Changing a minibinder against a DUF86 protein, one residue at a time

The starting design was a 93-residue minibinder, modelled with its second helix lying across a largely helical surface of its target, a DUF86 domain-containing protein from Actinomycetes.

Target sequence: MSPRDLSPDVVQARLLLMRELLQDLESLGAIDLARLEQDRLARRALERILTQLVDLAIDVNSHVATTEGSATPTSYRASFEAAAQVGLITGDLARSLSPSVGLRNVLVHEYVQSDLAAVADAAPLALEGYTAYVRQAAEWLSRRQAGRA

Starting design: SREALWKELSRLEGELEDLLMSQKNPVFPLVAFNRFHGGMEALAQVRESGKPPKVSKENLDKFKAILEENKGKLSDEAKELFDQIIEVKKKLQ

A model of the two together, with the target as the first chain:
Amino acid sequence: MSPRDLSPDVVQARLLLMRELLQDLESLGAIDLARLEQDRLARRALERILTQLVDLAIDVNSHVATTEGSATPTSYRASFEAAAQVGLITGDLARSLSPSVGLRNVLVHEYVQSDLAAVADAAPLALEGYTAYVRQAAEWLSRRQAGRA
Amino acid sequence: SREALWKELSRLEGELEDLLMSQKNPVFPLVAFNRFHGGMEALAQVRESGKPPKVSKENLDKFKAILEENKGKLSDEAKELFDQIIEVKKKLQ
Repeated sequence: MSPRDLSPDVVQARLLLMRELLQDLESLGAIDLARLEQDRLARRALERILTQLVDLAIDVNSHVATTEGSATPTSYRASFEAAAQVGLITGDLARSLSPSVGLRNVLVHEYVQSDLAAVADAAPLALEGYTAYVRQAAEWLSRRQAGRA
Repeated sequence: SREALWKELSRLEGELEDLLMSQKNPVFPLVAFNRFHGGMEALAQVRESGKPPKVSKENLDKFKAILEENKGKLSDEAKELFDQIIEVKKKLQ
């Protein structure tokens, strides 16, 4: 298998998973501090959804950047700029989403020290940003596949 | 240039986050959330106006407050990065 060949099925499968996570995030309903303090299952679900959205985007960024001729990104944050360079997402979206790597690190590595009010505030912003990500990446994939025909 | 300032801001914020993480510093989540909110504010500005984004007064004031309220938890190296980031944020207002 040549690393120069993009696997559209891999990209599509990850975007589908991200779409499902975004639907789950919407299904949680209103997220505020009080709810995260009272509803342990909602809190766990939110934290998992947010970390998985970031990780899936990094995987897609790295796959596309590597196969489309960019250098392989050297960090999770760099993967967003690399994705923008190959046109997967806009530069503005990449700049805006790359800080979510810090959010992911809070949720994964400093769980006990997380600020639940800040996590609640991040939920609608992550929904908005990653909805845009999935839309742009899906449009990119569609254009790329059509151009190959 | 504004593009160069945004790149410098991203570099400095990454260095601060990496430093705070390496120190297992409890200030790291505050910085990470401020950075994430700042990124999403910039995205909203571009979408609404089509113009180059600015650092909001709210974002800068919150970042300054993180520094002031947590000075006792910060190394001299971290405080220096905070000061550098504040100066770049001021230029991007």

The binder's second helix supplied a row of mostly hydrophobic contacts from Phe28 to Val46, while Glu17 and Asp18 on its first helix formed salt bridges with the target's Arg77. All structures and outcomes here were computed, with each change's effect inferred from a predicted complex and never measured. Each candidate was compared with the current lead, initially the starting design.

The first candidate changed Met40 to Gln, in the second helix, where methionine rested against the target's Leu125. The model predicted essentially unaltered binding, and the change was set aside. Glutamine kept that contact and hydrogen-bonded to the backbone of target Ser96, while binder Gly39 lost its hydrogen bond to the same residue. The two effects may have cancelled.

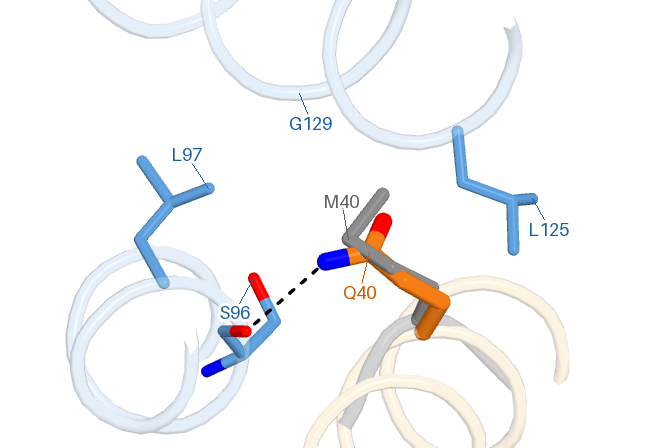
Met40 to Gln near target Ser96, Leu97, Leu125 and Gly129, with the old side chain gray, the new one orange and target residues blue. Throughout, dashed lines are the polar contacts of just the one model drawn; the description keeps to bonds found in a majority of the models.

Next came Glu17 to Arg, replacing one of the first helix's salt-bridge partners for target Arg77. The model suggested that this severely hindered recognition, and it was dropped. The binder could not be placed with confidence, so its contacts were uncertain, but turning an attractive charge pair into a repulsive one was a likely cause.

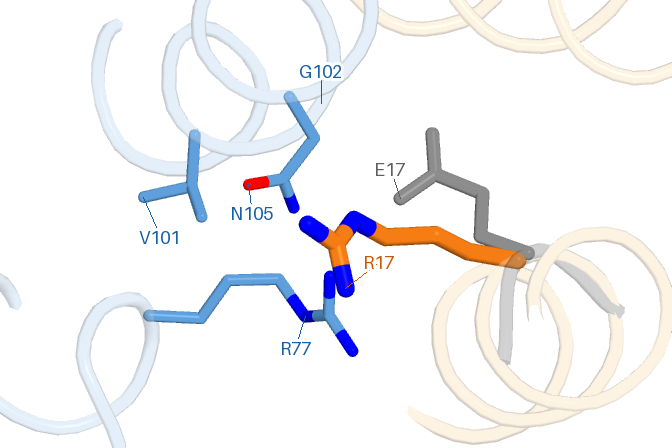
Glu17 to Arg, laid onto the earlier design's pose, with target Arg77, Val101, Gly102 and Asn105.

Met40 to Phe put an aromatic ring in place of the methionine beside target Leu125. Against the current lead, the predicted outcome was a wash, so methionine stayed. The ring reached target Leu97 and Gly129 as well as Leu125, but Gly39 again lost its hydrogen bond. The site apparently accommodated quite different side chains without rewarding them.

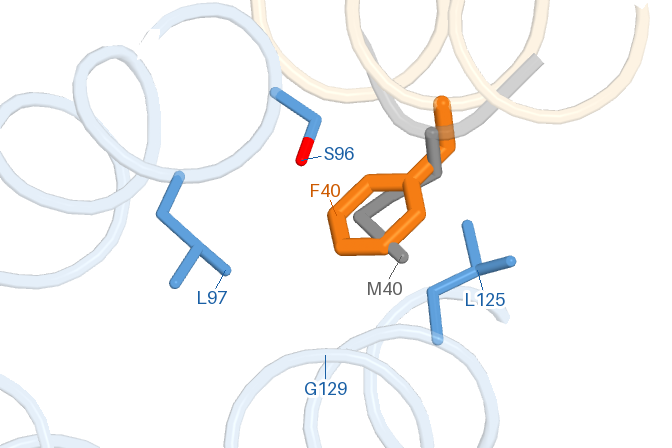
Met40 to Phe, with target Ser96, Leu97, Leu125 and Gly129.

Glu17 to Gln removed the charge facing target Arg77 while keeping nearly the same shape. Model output showed greatly impaired binding, and the change was discarded. Glutamine only grazed target Arg77 and Gly102. Because its size was so similar, the result pointed to the negative charge itself as what mattered.

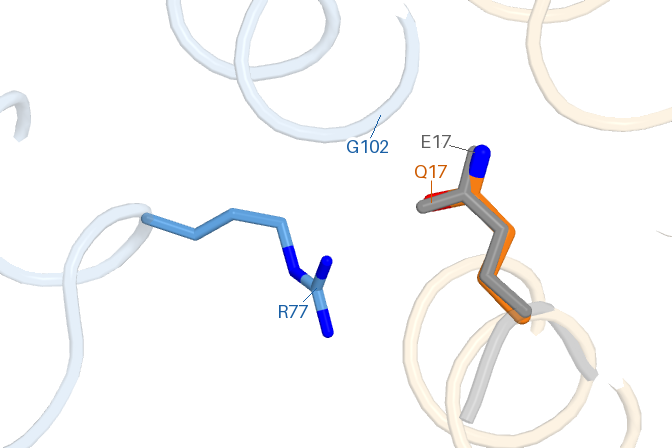
Glu17 to Gln, with target Arg77 and Gly102.

Val46 to Ile enlarged a second-helix residue that leaned on target Asp92. The model suggested little effect on recognition, and valine remained. Isoleucine made the same contact, and an extra methylene probably had little to offer a charged neighbour.

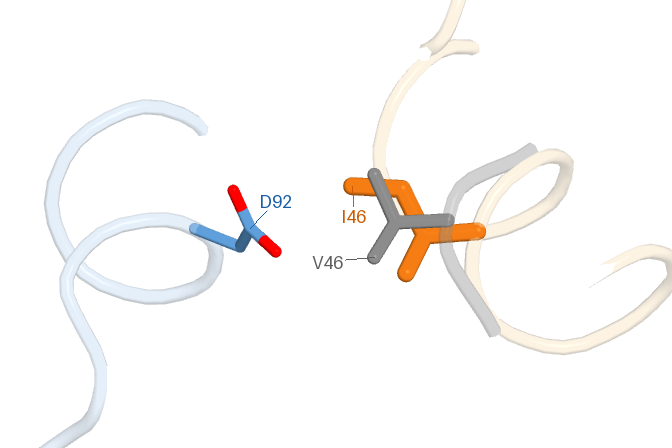
Val46 to Ile, with target Asp92.

Phe28 to Leu altered the start of the second helix, where the ring covered target Gly102, Asn105 and Val106. The predicted outcome was a large loss, and the current lead stood. Of those three, leucine held only Val106, and binder Phe33 lost its own contact with that valine. Glycine leaves a helix's backbone exposed, and a broad ring probably covered that shallow surface better than a branched side chain could.

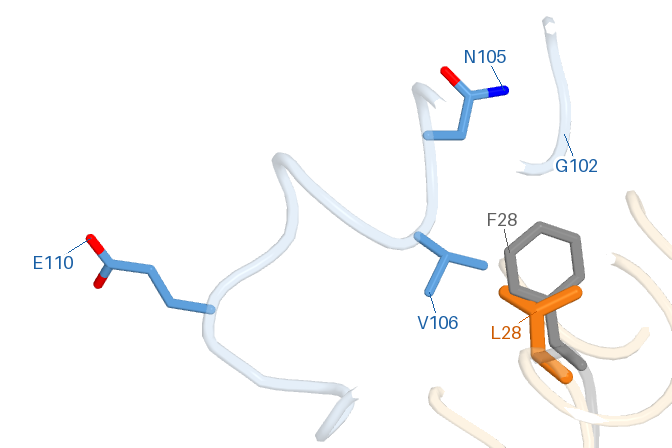
Phe28 to Leu, with target Gly102, Asn105, Val106 and Glu110.

Ala42 to Arg lengthened a second-helix residue that had just brushed target Ser96. Modelled binding was about the same, and the change was not kept. Arginine formed a salt bridge and a backbone hydrogen bond with target Asp92, but also lay against the target's positively charged Arg95. That repulsion may have offset the new bonds.

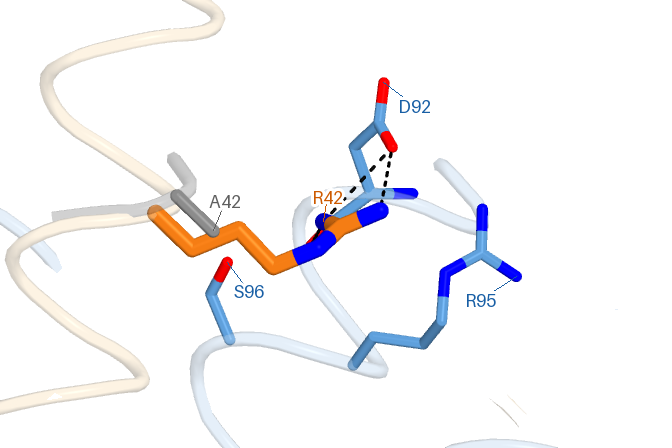
Ala42 to Arg, with target Asp92, Arg95 and Ser96.

His37 to Phe exchanged rings midway along the second helix, where histidine touched target Asp121 and Leu125. The model suggested enhanced recognition, and this candidate became the current lead. Phenylalanine kept both contacts and added target Ala118 and Ala122, while binder Arg47 came to rest on target Glu128. The two small alanines offered a nonpolar floor that plausibly suited a larger, more hydrophobic ring.

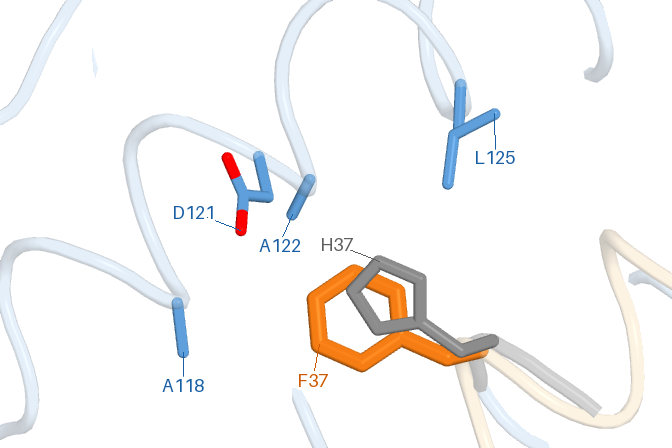
His37 to Phe, with target Ala118, Asp121, Ala122 and Leu125.

Phe37 to Leu then replaced the ring spanning target Ala118, Asp121, Ala122 and Leu125. Relative to the new lead, the predicted outcome was a loss, so phenylalanine stayed. Leucine touched only Asp121. Being hydrophobic was apparently insufficient without the reach to cover the patch.

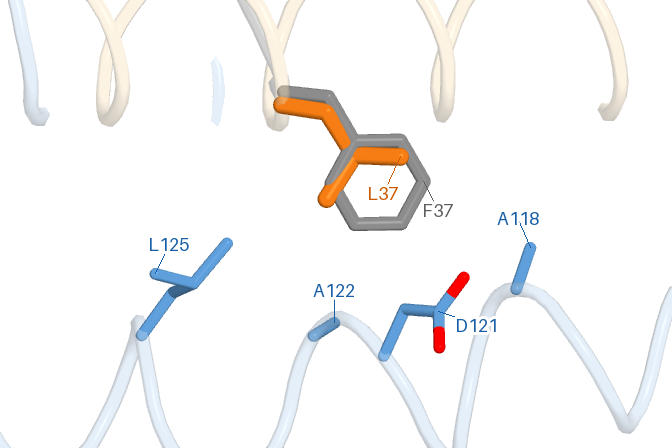
Phe37 to Leu, with target Ala118, Asp121, Ala122 and Leu125.

Arg35 to Asn changed a second-helix residue that lay on target Pro99, close to target Arg77. The model predicted improved binding, and this candidate, carrying Phe37 too, became the current lead. Asparagine made only glancing contact with either residue. Binder Glu13 gained a salt bridge to Arg77 as Asp18 lost one, binder Pro29 reached target Val112, and binder Trp6 left target Arg95. The benefit probably came from removing a positive charge beside Arg77, since asparagine itself contributed so little contact.

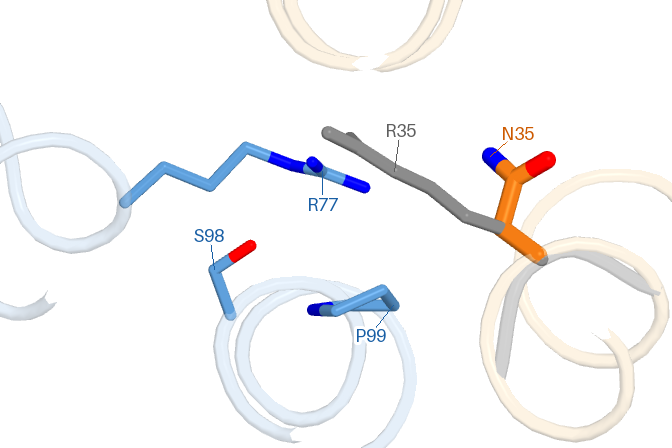
Arg35 to Asn, with target Arg77, Ser98 and Pro99.

Gly39 to Val added a side chain where the second helix made a backbone hydrogen bond to target Ser96. The model suggested strongly hindered recognition, and glycine was retained. Valine pressed on target Ser96 and Pro99, the hydrogen bond disappeared, and binder Phe36 lost target Leu103 and Ala126. The branched side chain likely wedged apart helices that needed to sit close.

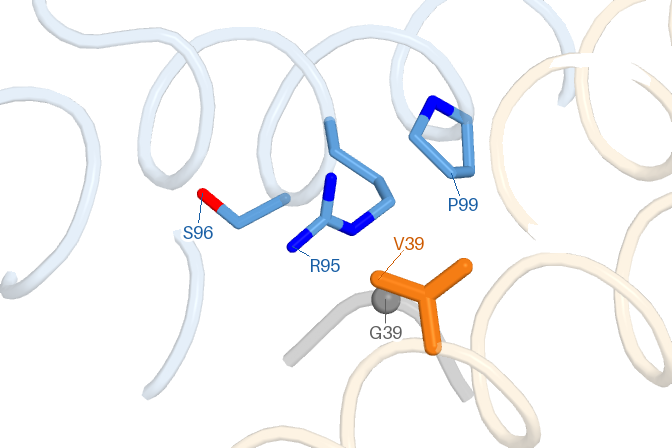
Gly39 to Val, with target Arg95, Ser96 and Pro99.

Met21 to Leu changed a first-helix residue resting on target Asn105. The computed comparison with the current lead was a draw, and methionine stayed. Leucine kept Asn105 and added target His109, suggesting that either nonpolar side chain could serve here.

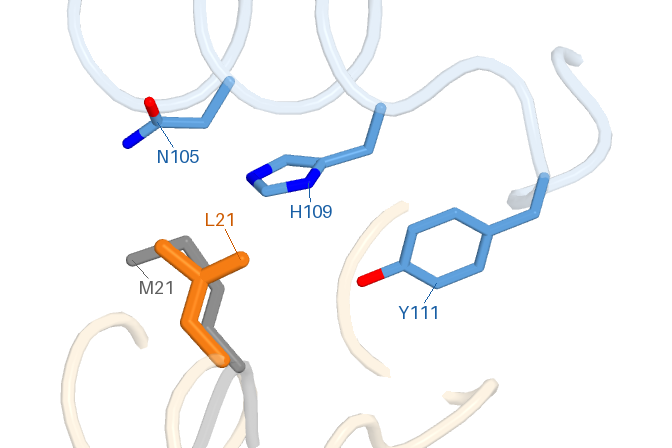
Met21 to Leu, with target Asn105, His109 and Tyr111.

Glu17 to Leu put a hydrophobic residue in place of the salt bridge to target Arg77. Predicted binding was badly impaired, and the change was rejected. The binder shifted position, leucine found no stable contact, binder Glu13 lost its salt bridge, and binder Phe28 left target Gly102. All three replacements for Glu17 lacked its negative charge, which seemed to help anchor the whole arrangement.

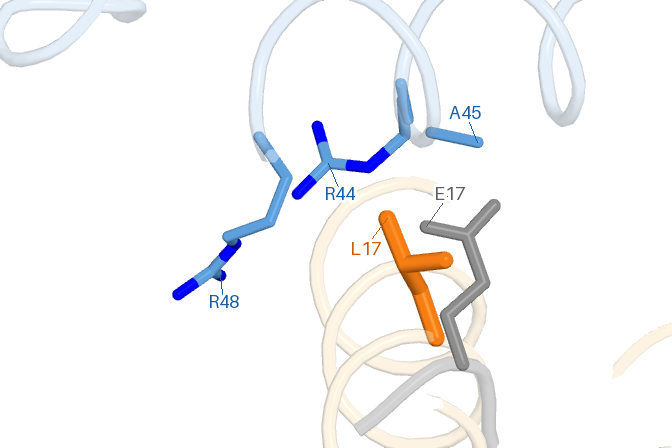
Glu17 to Leu, with the old binder laid onto the new pose and target Arg44, Ala45 and Arg48 drawn.

Phe33 to Leu shrank a second-helix residue that contacted target Leu103, Val106, Ala118 and Val119. The model suggested that recognition was largely unaffected, and the lead did not change. Leucine kept only Ala118 and added target Asp115, while binder Pro29 lost target Val112. The contacts did not explain why this was tolerated.

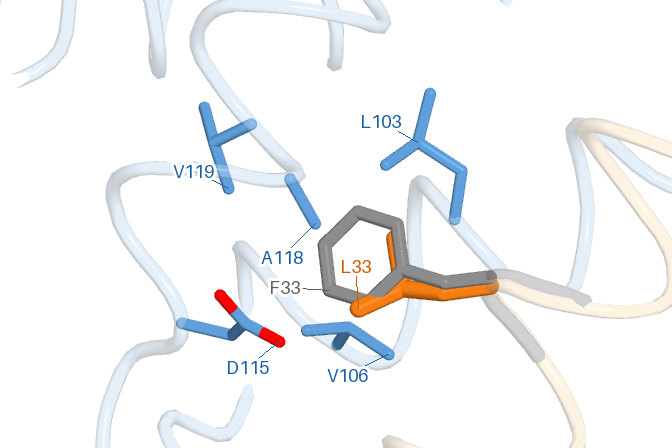
Phe33 to Leu, with target Leu103, Val106, Asp115, Ala118 and Val119.

Glu13 to Gln neutralized the first helix's other salt bridge to target Arg77. The predicted outcome was neither gain nor loss, so glutamate remained. Glutamine scarcely reached Arg77, and binder Trp6 returned to target Arg95. With Glu17 still present, a second acidic partner was apparently dispensable.

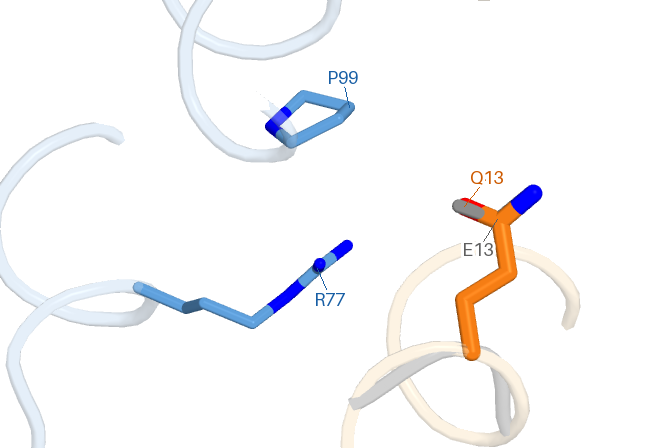
Glu13 to Gln, with target Arg77 and Pro99.

Lys24 to Arg changed a binder loop residue that lightly touched target Tyr111. Model output indicated similar binding, and lysine was kept. Arginine made no lasting contact, and binder Pro29 lost target Val112. The position probably lay too far toward the edge for this swap to matter.

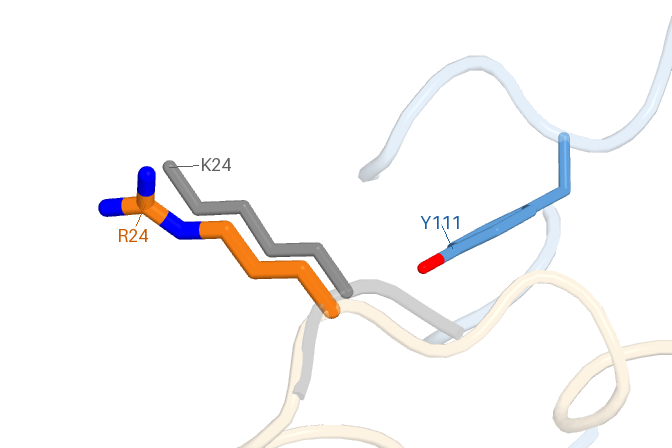
Lys24 to Arg, with target Tyr111.

Phe36 to Pro replaced a second-helix ring nestled among target Pro99, Ser100, Leu103, Ala122, Leu125 and Ala126. The model suggested that recognition suffered heavily, and the change was dropped. Proline only skimmed Pro99, while binder Phe28, Pro29 and Leu43 also lost contacts. Proline both vacated the pocket and removed a backbone NH needed for helical hydrogen bonding, and this candidate could not separate those effects.

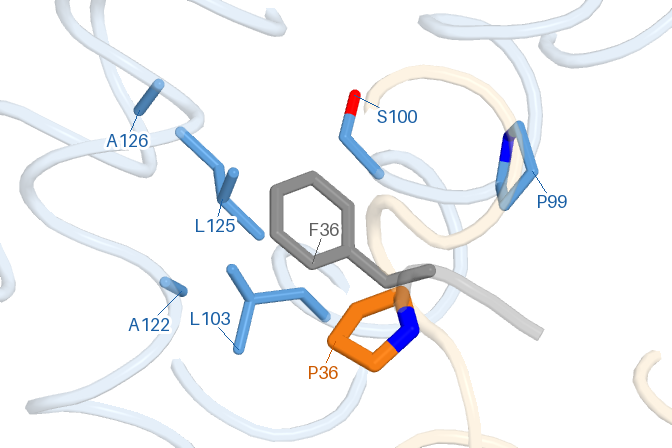
Phe36 to Pro, with target Pro99, Ser100, Leu103, Ala122, Leu125 and Ala126.

The best design overall carried two changes, His37 to Phe and Arg35 to Asn. Its interface was modelled with confidence, and it was predicted to bind far better than the starting design.

Final design: SREALWKELSRLEGELEDLLMSQKNPVFPLVAFNNFFGGMEALAQVRESGKPPKVSKENLDKFKAILEENKGKLSDEAKELFDQIIEVKKKLQ

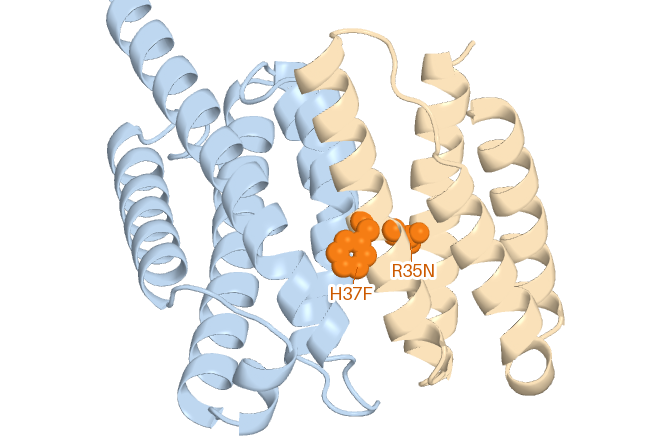
The whole final complex, with the target pale blue, the binder pale orange and the changed side chains, Asn35 and Phe37, as orange spheres.

For this target, the predictions favor a closely fitting helix bearing broad aromatic side chains. Binder Phe28 covers the target surface around Gly102, Phe36 fills the pocket between target Pro99 and Ala126, and Phe37 spans target Ala118 to Leu125. They also favor a negative charge at binder position 17 facing target Arg77, a neutral residue such as asparagine at 35, and glycine at 39, where the backbone approaches target Ser96.

The predictions argue against removing Glu17's charge, keeping arginine at 35, shrinking Phe28 or Phe37 to leucine, crowding position 39 with valine, or putting proline at 36. Binder positions 13, 21, 24, 33, 40, 42 and 46 tolerated the replacements tried, but added contacts there brought no clear predicted gain.